# An antibody Fv against a Solobacterium GntR-family transcriptional regulator

The starting design was an antibody Fv modelled against a largely helical surface of a GntR-family transcriptional regulator from Solobacterium, with its heavy chain making most of the contact. All structures and binding effects described here were computed with a model, not measured.

Target sequence: MSWEFRSDQAIYPQLVSIIKRRIVTGVYPAGSKLPSVRELAEESGVNPNTMQRALTGLEQEGLVYTQRTAGRFVSEDKSMLDGIKNEEAKSLTEGYYAKLKKLGYSKAEMIDFINMQGEE

Starting design: VH: QVQLVQSGAEVKKPGASVKVSCKAFGYNSIGHAIHWVRQAPGQGLEWVGWINPGLGRTNYAQKFQGRVTMTRDTSISTAYMELSRLRSDDTAVYYCARFALLPFAFDIWGQGTMVTVSS VL: DIQMTQSPSSVSASVGDRVTIACRASESIEDGLNWYQQRPGKAPQLLIYAASSLHSGVPSRFSGSGSGTDFTLTINSLQPEDFATYYCQQWGVEYETFGGGTKLEIK

Predicted complex (target, then binder):
């Protein structure tokens, strides 16, 4: 499983974004056991302490949970995970709309841009 | 405006319990853990634990295991910390703080709740 | 558990001075260290995260440095509002996480 980091940005935010995306898209299925901190750090080339911080932060946001002797698991709550994914989609759409509106495009023109993506 | 507002000061006798509230304003509280940190008079900051308000999952400092219970009511965006079997050395200001995954820090703090335990 | 040691426990300084406060972790935490400022009678406020990144709205006279086990907070040209207590914090499994604090007092 590939890990792609931009070298001109801090690793920690990118790491969090990748793991979060994998969780909400089901690459790490709901209720499944995550690889260990060591395994994820070795796969990604990220320092184990940085990986630990990312997983601990995701736990505090409710995307993963710890069972003391069994490891870390993806949340079992599929509806919550779907809600997070849908909120991200909404945020991206709002950003797209706001940025193109500042360039002077109408909503109809923005829709046309989206339609052209599927025909190329 | 983003803020955390805590319940008012409490005076308790040894052996009693206290429940402090922390109400979130101006953001979606479900996506952020609430941490509790206390400060005895003239002393430093001491971490008590956290609750994820969405799932209600908790993690407590070992020192407080068995005496602290953290809960929440998502309908009013409020987290609670209850400390039982109070003793005089539990006298402190109790703060709630919002965890932010980015920047991985406590970026918003409540005003503090003074809890005084005296006979 | 990771132990955090702050030094000094207090420092006296004058407006305009440069002050350096140290924080040491018992094992490497890389850049996983935050600094908080607490003015008398107020809640703590985030000052610096990730060892050296200034939180929004924090004046540039504040700077953080270090990685691994040894960290410093530097305040250039102290202002009257900077007389406060400063805490370092690390994140770990246990989150027993704050240094003991450094009280910065007017000389």
């Amino acid at each position: 499983m590939s890990w792609e980091f931009r070298s001109d940005q801090a690793i920690y935010p990118q790491l969090v974004s990748i793991i979060k995306r994998r969780i909400v898209t089901g690459v790490y299925p709901a209720g499944s056991k995550l690889p260990s901190v060591r395994e994820l750090a070795e796969e990604s080339g990220v320092n184990p302490n940085t990986m630990q911080r990312a997983l601990t932060g995701l736990e505090q946001e409710g995307l993963v949970y710890t069972q003391r002797t069994a490891g870390r698991f993806v949340s079992e709550d599929k509806s919550m995970l779907d809600g997070i994914k849908n909120e991200e989609a909404k945020s991206l759409t709002e950003g797209y709309y706001a940025k193109l509106k500042k360039l002077g495009y109408s909503k109809a023109e923005m829709i046309d841009f989206i339609n052209m993506q599927g025909e190329e | 405006q983003v803020q955390l507002v805590q319940s008012g000061a409490e005076v308790k006798k040894p052996g009693a319990s206290v429940k402090v509230s922390c109400k979130a304003f101006g953001y979606n509280s479900i996506g952020h853990a609430i941490h509790w940190v206390r400060q005895a008079p003239g002393q430093g900051l001491e971490w008590v634990g956290w609750i994820n308000p969405g799932l209600g999952r908790t993690n407590y400092a070992q020192k407080f295991q068995g005496r602290v219970t953290m809960t929440r009511d998502t309908s009013i965006s409020t987290a609670y910390m209850e400390l039982s079997r109070l003793r005089s050395d539990d006298t402190a200001v109790y703060y709630c703080a919002r965890f932010a995954l980015l920047p991985f820090a406590f970026d918003i703090w409540g005003q503090g709740t003074m809890v005084t335990v005296s006979s | 558990d990771i132990q955090m040691t702050q030094s000094p426990s207090s420092v006296s300084a004058s407006v305009g001075d440069r002050v350096t406060i140290a924080c040491r972790a018992s094992e490497s935490i890389e850049d996983g260290l935050n600094w908080y400022q607490q003015r008398p009678g107020k809640a703590p406020q985030l000052l610096i995260y990730a060892a050296s990144s200034l939180h929004s709205g924090v004046p540039s006279r504040f700077s953080g440095s270090g990685s691994g086990t040894d960290f410093t907070l530097t305040i250039n040209s102290l202002q009257p509002e900077d007389f406060a207590t400063y805490y370092c914090q690390q994140w770990g499994v246990e989150y027993e996480t704050f240094g003991g604090g450094t009280k910065l007092e007017i000389k």

Residues were numbered sequentially along each chain. Heavy-chain Ala33, His35, Trp50, Asn52 and Phe99 gathered around target Gln60, near the end of a helix. Heavy-chain Leu101, Leu102 and Phe104, in CDR-H3, covered the surface between that helix and the one bearing target Tyr12. To one side, light-chain Glu30 and Asp31 met a polar patch formed by target Asn47, Thr50 and Arg53. This design served as the first lead.

## The CDR-H3 contact surface

Round 1 tested heavy-chain F99L. The phenylalanine had rested against target Gly57 and Gln60. Of the two, the current lead and the F99L variant, the better predicted binder was the lead, which was kept. The variant could not be placed on the target with confidence. Glycine leaves an open spot on a helix, and a broad ring probably covered it better than a branched leucine could.

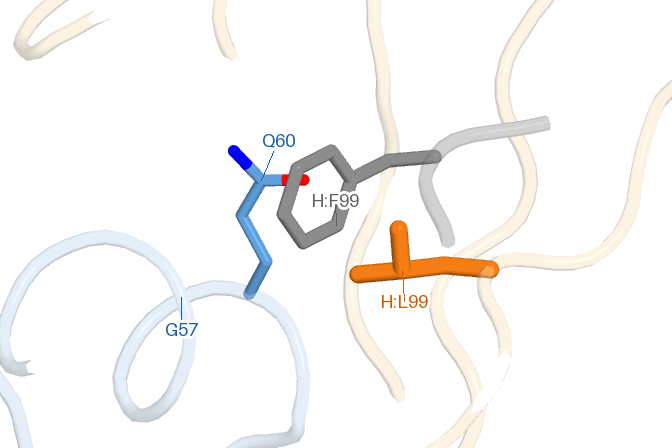
Heavy-chain F99L, with the old side chain in gray, the new one in orange, and target Gly57 and Gln60 in blue. These views use one predicted model apiece and draw its polar contacts as dashes; the text counts only contacts that most of the models share.

Round 2 made heavy-chain L102Y, at a leucine that touched target Tyr12 and Pro13. Swapped into the current lead, the substitution did not appreciably alter predicted binding, and it was not carried forward. The tyrosine stayed against Pro13 but no longer packed against Tyr12, suggesting some latitude in how this position was filled.

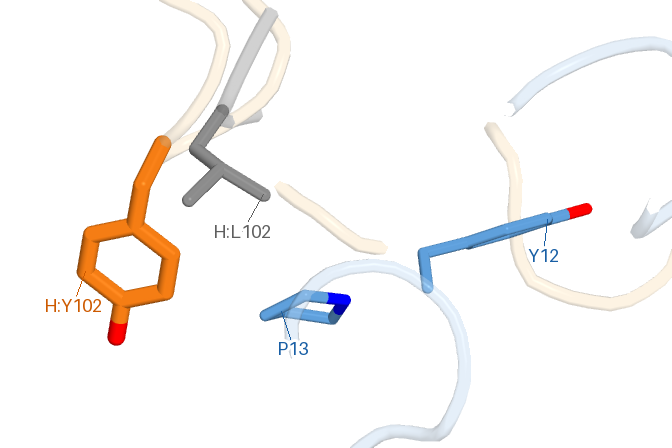
Heavy-chain L102Y beside target Tyr12 and Pro13.

In round 3, heavy-chain F104L replaced a ring lying against target Tyr12, Arg53 and Gly57. Carrying F104L, the Fv was predicted to bind worse than the current lead, so phenylalanine stayed. No reliable bound arrangement emerged. The ring had bridged two target helices, and leucine may have lacked the reach and flat surface to do the same.

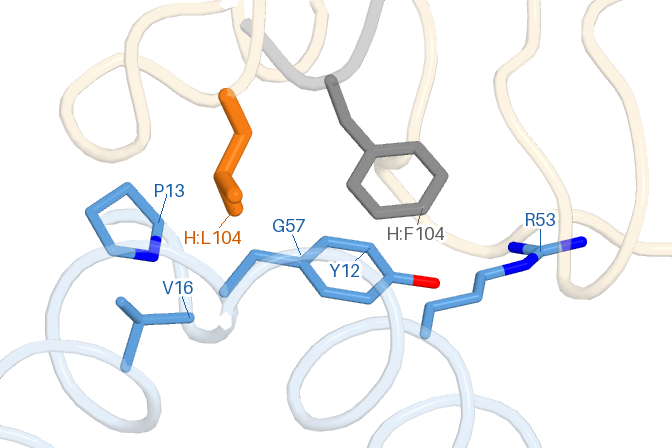
Heavy-chain F104L with target Tyr12, Pro13, Val16, Arg53 and Gly57.

## The light-chain and heavy-chain flanks

Round 4 introduced light-chain E30G. The glutamate had leaned on target Asn47 and hydrogen-bonded to both Asn47 and Thr50, including the latter's backbone. The prediction for E30G was essentially no change in binding, and the lead was retained. Glycine made no lasting contact with the target. The lost bonds may have been worth little on balance, as is common where water competes for polar groups.

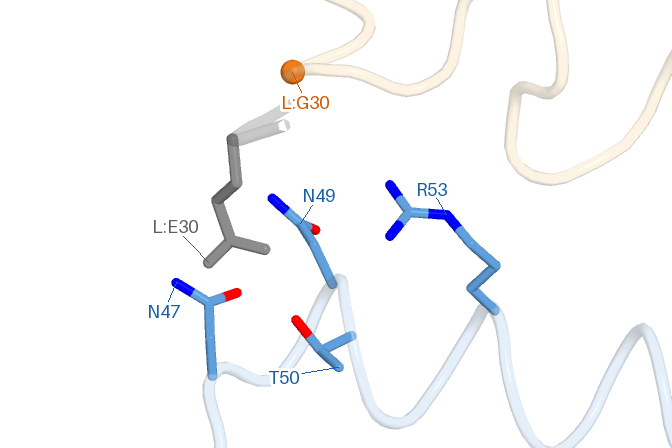
Light-chain E30G near target Asn47, Asn49, Thr50 and Arg53.

Round 5 combined G31Y/W91M, the first a heavy-chain substitution and the second a light-chain one. The glycine had only grazed target Glu61, and the tryptophan had only grazed target Gln60. Between the current lead and this variant, the model favored the variant as the better binder, and both substitutions were carried forward.

Heavy-chain Tyr31 now reached target Met80, Gly83, Ile84 and Glu87, while light-chain Met91 still made only glancing contact with Gln60. Light-chain Glu30 lost its bond to the backbone of target Thr50. Burial of the new ring against a largely nonpolar helical patch was a plausible source of the gain, but neither substitution was tested alone.

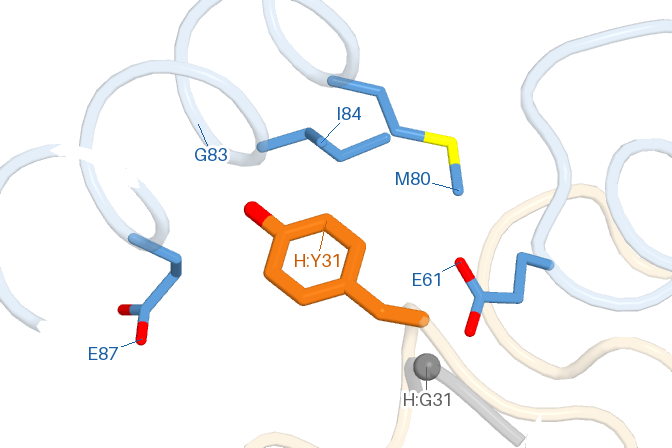
Heavy-chain G31Y with target Glu61, Met80, Gly83, Ile84 and Glu87.

## CDR-H2 and the loop at target Gly62

Round 6 tried heavy-chain G54M, where the glycine had just brushed target Met80. Placed in the current lead, the substitution impaired modelled binding and was dropped. The methionine packed against target Gly62, Met80 and Ile84, but heavy-chain Tyr31 lost its packing with Met80 and Gly83. Heavy-chain Asn52 also shifted its hydrogen bond from the backbone of target Gln60 to that of Glu59. The added bulk seemed to compete with its neighbours for a surface they already occupied.

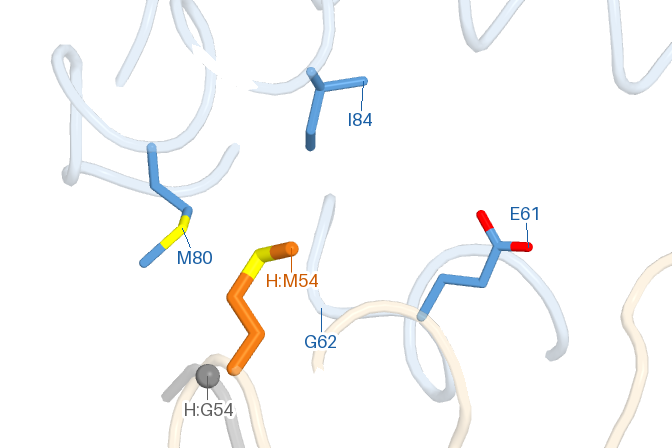
Heavy-chain G54M with target Glu61, Gly62, Met80 and Ile84.

Round 7 made heavy-chain L55I. In the current lead, this leucine lay against target Gly62 and Met80. With L55I, the Fv was expected to bind worse than the lead, and leucine was kept. Isoleucine scarcely reached Gly62. Elsewhere, heavy-chain Tyr31 gained a hydrogen bond to the backbone of target Ile84, and heavy-chain Arg57 formed a salt bridge with target Glu59. Moving the side chain's branch closer to the backbone probably spoiled a close fit, and the new polar contacts apparently did not make up for it.

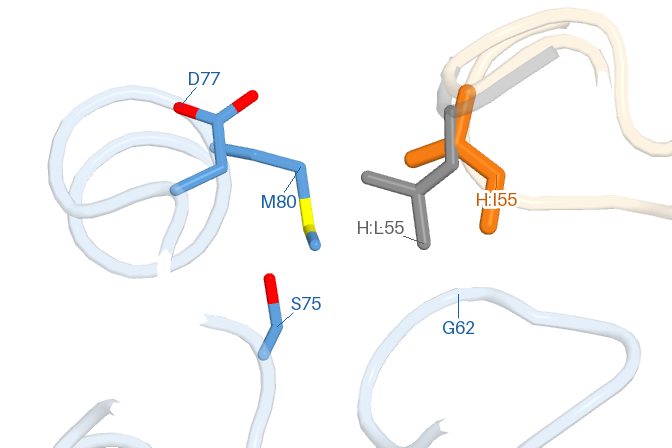
Heavy-chain L55I near target Gly62, Ser75, Asp77 and Met80.

## CDR-L1 and CDR-H2 at either end of the central helix

Round 8 tested light-chain G32F, at a glycine in marginal contact with target Arg53. G32F gave a better predicted binder, which became the current lead. The ring settled against target Tyr12, Thr50 and Arg53. Arg53 lost its salt bridge with light-chain Asp31 and gained a hydrogen bond to the backbone of light-chain Met91. Filling this space with an aromatic ring, together with the new bond, appeared to outweigh the lost charge pair.

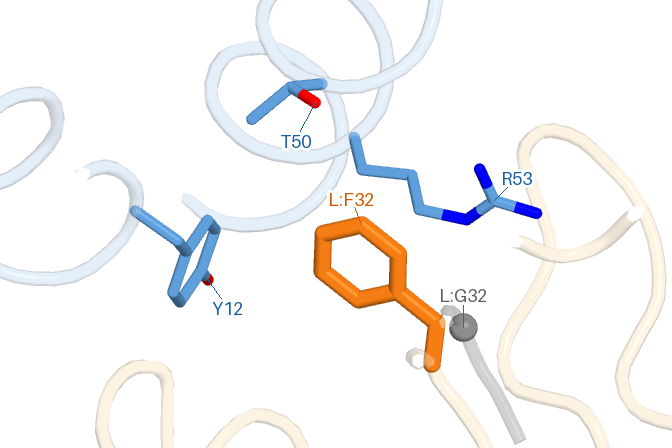
Light-chain G32F with target Tyr12, Thr50 and Arg53.

Round 9 paired a heavy-chain and a light-chain substitution in L55I/E30S. Heavy-chain Leu55 had packed against target Gly62, and light-chain Glu30 had hydrogen-bonded to target Asn47 and Thr50. Of the current lead and this variant, the lead was by far the better predicted binder and stayed in place. Neither new side chain held a steady contact with the target.

The direction agreed with round 7, but the contacts did not explain the size of the drop, since removing the glutamate had made little difference in round 4. It may have mattered more in this background, or weakening both flanks together may have compounded the loss.

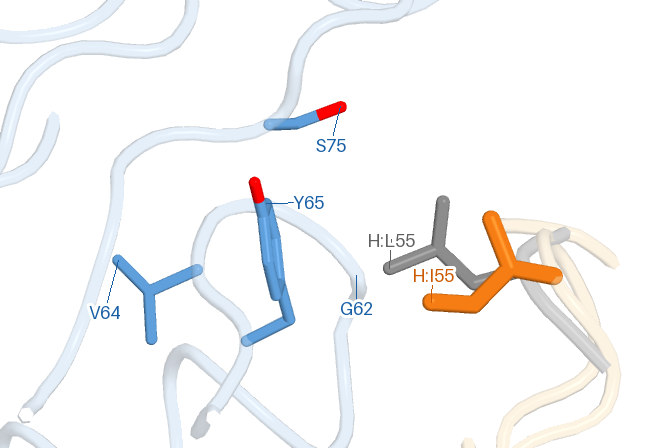
Heavy-chain L55I with target Gly62, Val64, Tyr65 and Ser75.

In round 10, heavy-chain N52Q lengthened a side chain that had hydrogen-bonded to the backbone of target Gln60. Introduced into the current lead, the substitution boosted computed binding and was adopted. Glutamine bonded to the backbone of target Glu61 instead and packed along Gln60, Glu61 and Gly62. The extra methylene probably let the same amide group reach the end of the helix, where backbone carbonyls are often available, while covering more surface.

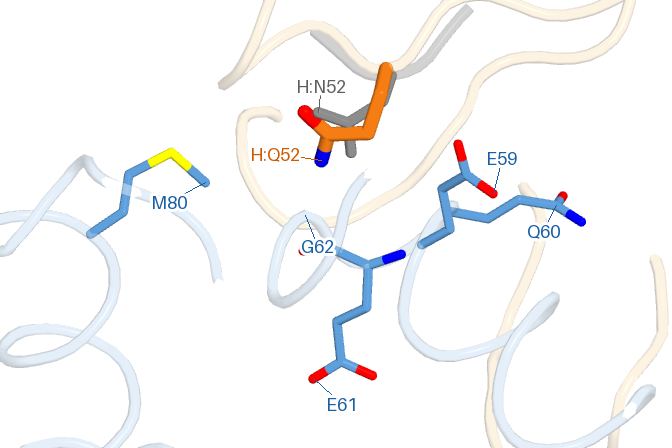
Heavy-chain N52Q with target Glu59, Gln60, Glu61, Gly62 and Met80.

## CDR-H1 and the wider interface

Round 11 introduced heavy-chain H35R, at a histidine that hydrogen-bonded to target Gln60. Carrying H35R, the Fv was predicted to bind far worse than the current lead, and the substitution was discarded. The model found no convincing placement for the variant. A long, charged arginine probably could not reproduce the compact histidine's bond in the crowded space around Gln60.

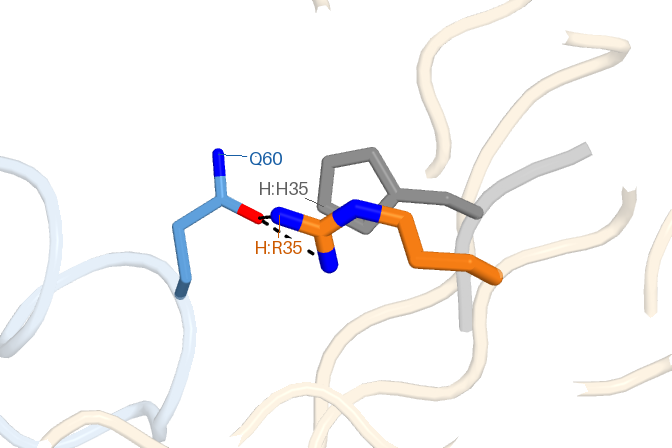
Heavy-chain H35R beside target Gln60.

Round 12 made heavy-chain Y31F. In the current lead, the tyrosine packed against target Met80 and Ile84 and hydrogen-bonded to the Met80 backbone. For Y31F, the model indicated about the same binding, so tyrosine remained. Phenylalanine gave up the hydrogen bond but lay against target Met80, Gly83, Ile84 and Glu87. This suggested that the ring mattered more here than the hydroxyl.

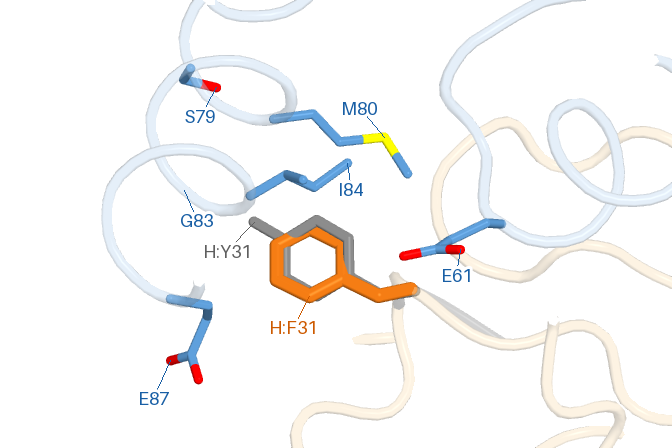
Heavy-chain Y31F with target Glu61, Ser79, Met80, Gly83, Ile84 and Glu87.

Round 13 tested H35L/E30Y. Heavy-chain His35 had bonded to target Gln60, and light-chain Glu30 to target Asn47 and Thr50. Of the two designs, the current lead was the better modelled binder by a wide margin and was kept. The variant's position on the target was too uncertain for its contacts to be read. A leucine side chain cannot hydrogen-bond to Gln60, which made it a likely contributor, although its effect could not be separated from the tyrosine's.

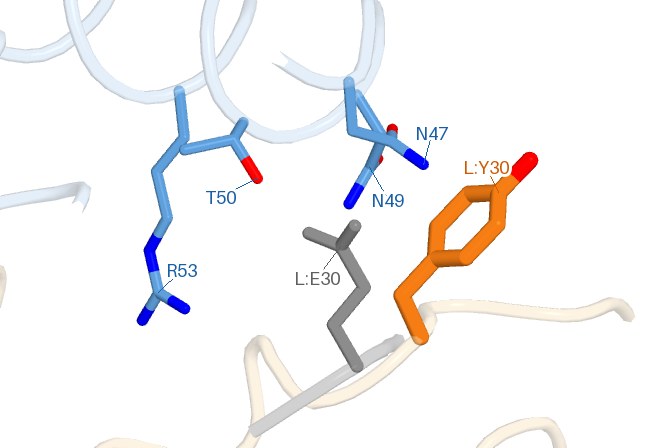
Light-chain E30Y near target Asn47, Asn49, Thr50 and Arg53.

Round 14 applied heavy-chain H35L/F104W, changing both the histidine bonded to target Gln60 and the ring against target Tyr12, Arg53 and Gly57. Swapped into the current lead, the pair severely impaired predicted binding and was not retained. Again there was no dependable bound structure. Every variant lacking His35 had fared far worse, which pointed to a shared cause, but the larger tryptophan could also have crowded its site.

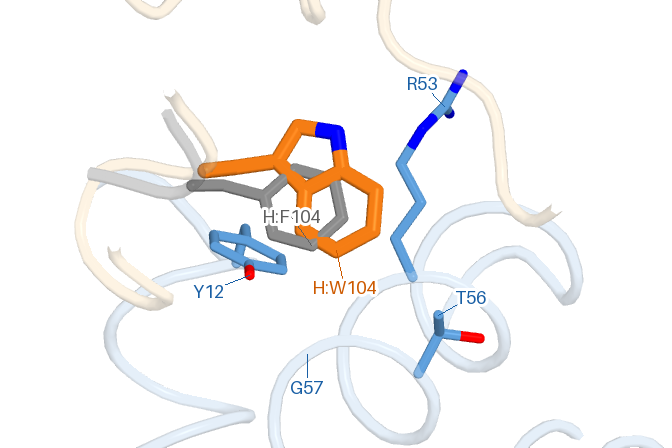
Heavy-chain F104W with target Tyr12, Arg53, Thr56 and Gly57.

## The whole interface

The best design overall was the lead from round 10, carrying heavy-chain G31Y/N52Q and light-chain G32F/W91M. It was predicted to bind far better than the starting design, and its interface was modelled with confidence.

Final design: VH: QVQLVQSGAEVKKPGASVKVSCKAFGYNSIYHAIHWVRQAPGQGLEWVGWIQPGLGRTNYAQKFQGRVTMTRDTSISTAYMELSRLRSDDTAVYYCARFALLPFAFDIWGQGTMVTVSS VL: DIQMTQSPSSVSASVGDRVTIACRASESIEDFLNWYQQRPGKAPQLLIYAASSLHSGVPSRFSGSGSGTDFTLTINSLQPEDFATYYCQQMGVEYETFGGGTKLEIK

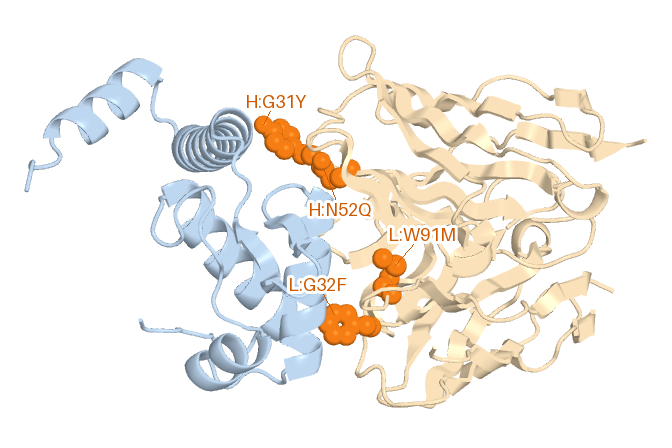
The final complex, with the target in pale blue, the binder in pale orange and the side chains that differ from the start as orange spheres.

The predictions favored a binder that met target Gln60 and Glu61 with well-fitted polar groups: histidine at heavy-chain 35 and glutamine at heavy-chain 52. Around these they favored aromatic packing, with heavy-chain Phe99 and Phe104 over target Gly57, and light-chain Phe32 against target Tyr12, Thr50 and Arg53. Tyrosine and phenylalanine served about equally at heavy-chain 31, facing target Met80 and Ile84. Beside target Gly62, the preferred residues were heavy-chain Gly54 and Leu55.

Heavy-chain 102 tolerated tyrosine, and light-chain 30 tolerated glycine in the starting design, though both later pairs that changed Glu30 fared badly. The changes to avoid, by these predictions, were all of those that replaced heavy-chain His35, along with reducing either CDR-H3 phenylalanine to leucine, putting a bulky methionine at heavy-chain 54, or using a β-branched isoleucine at heavy-chain 55.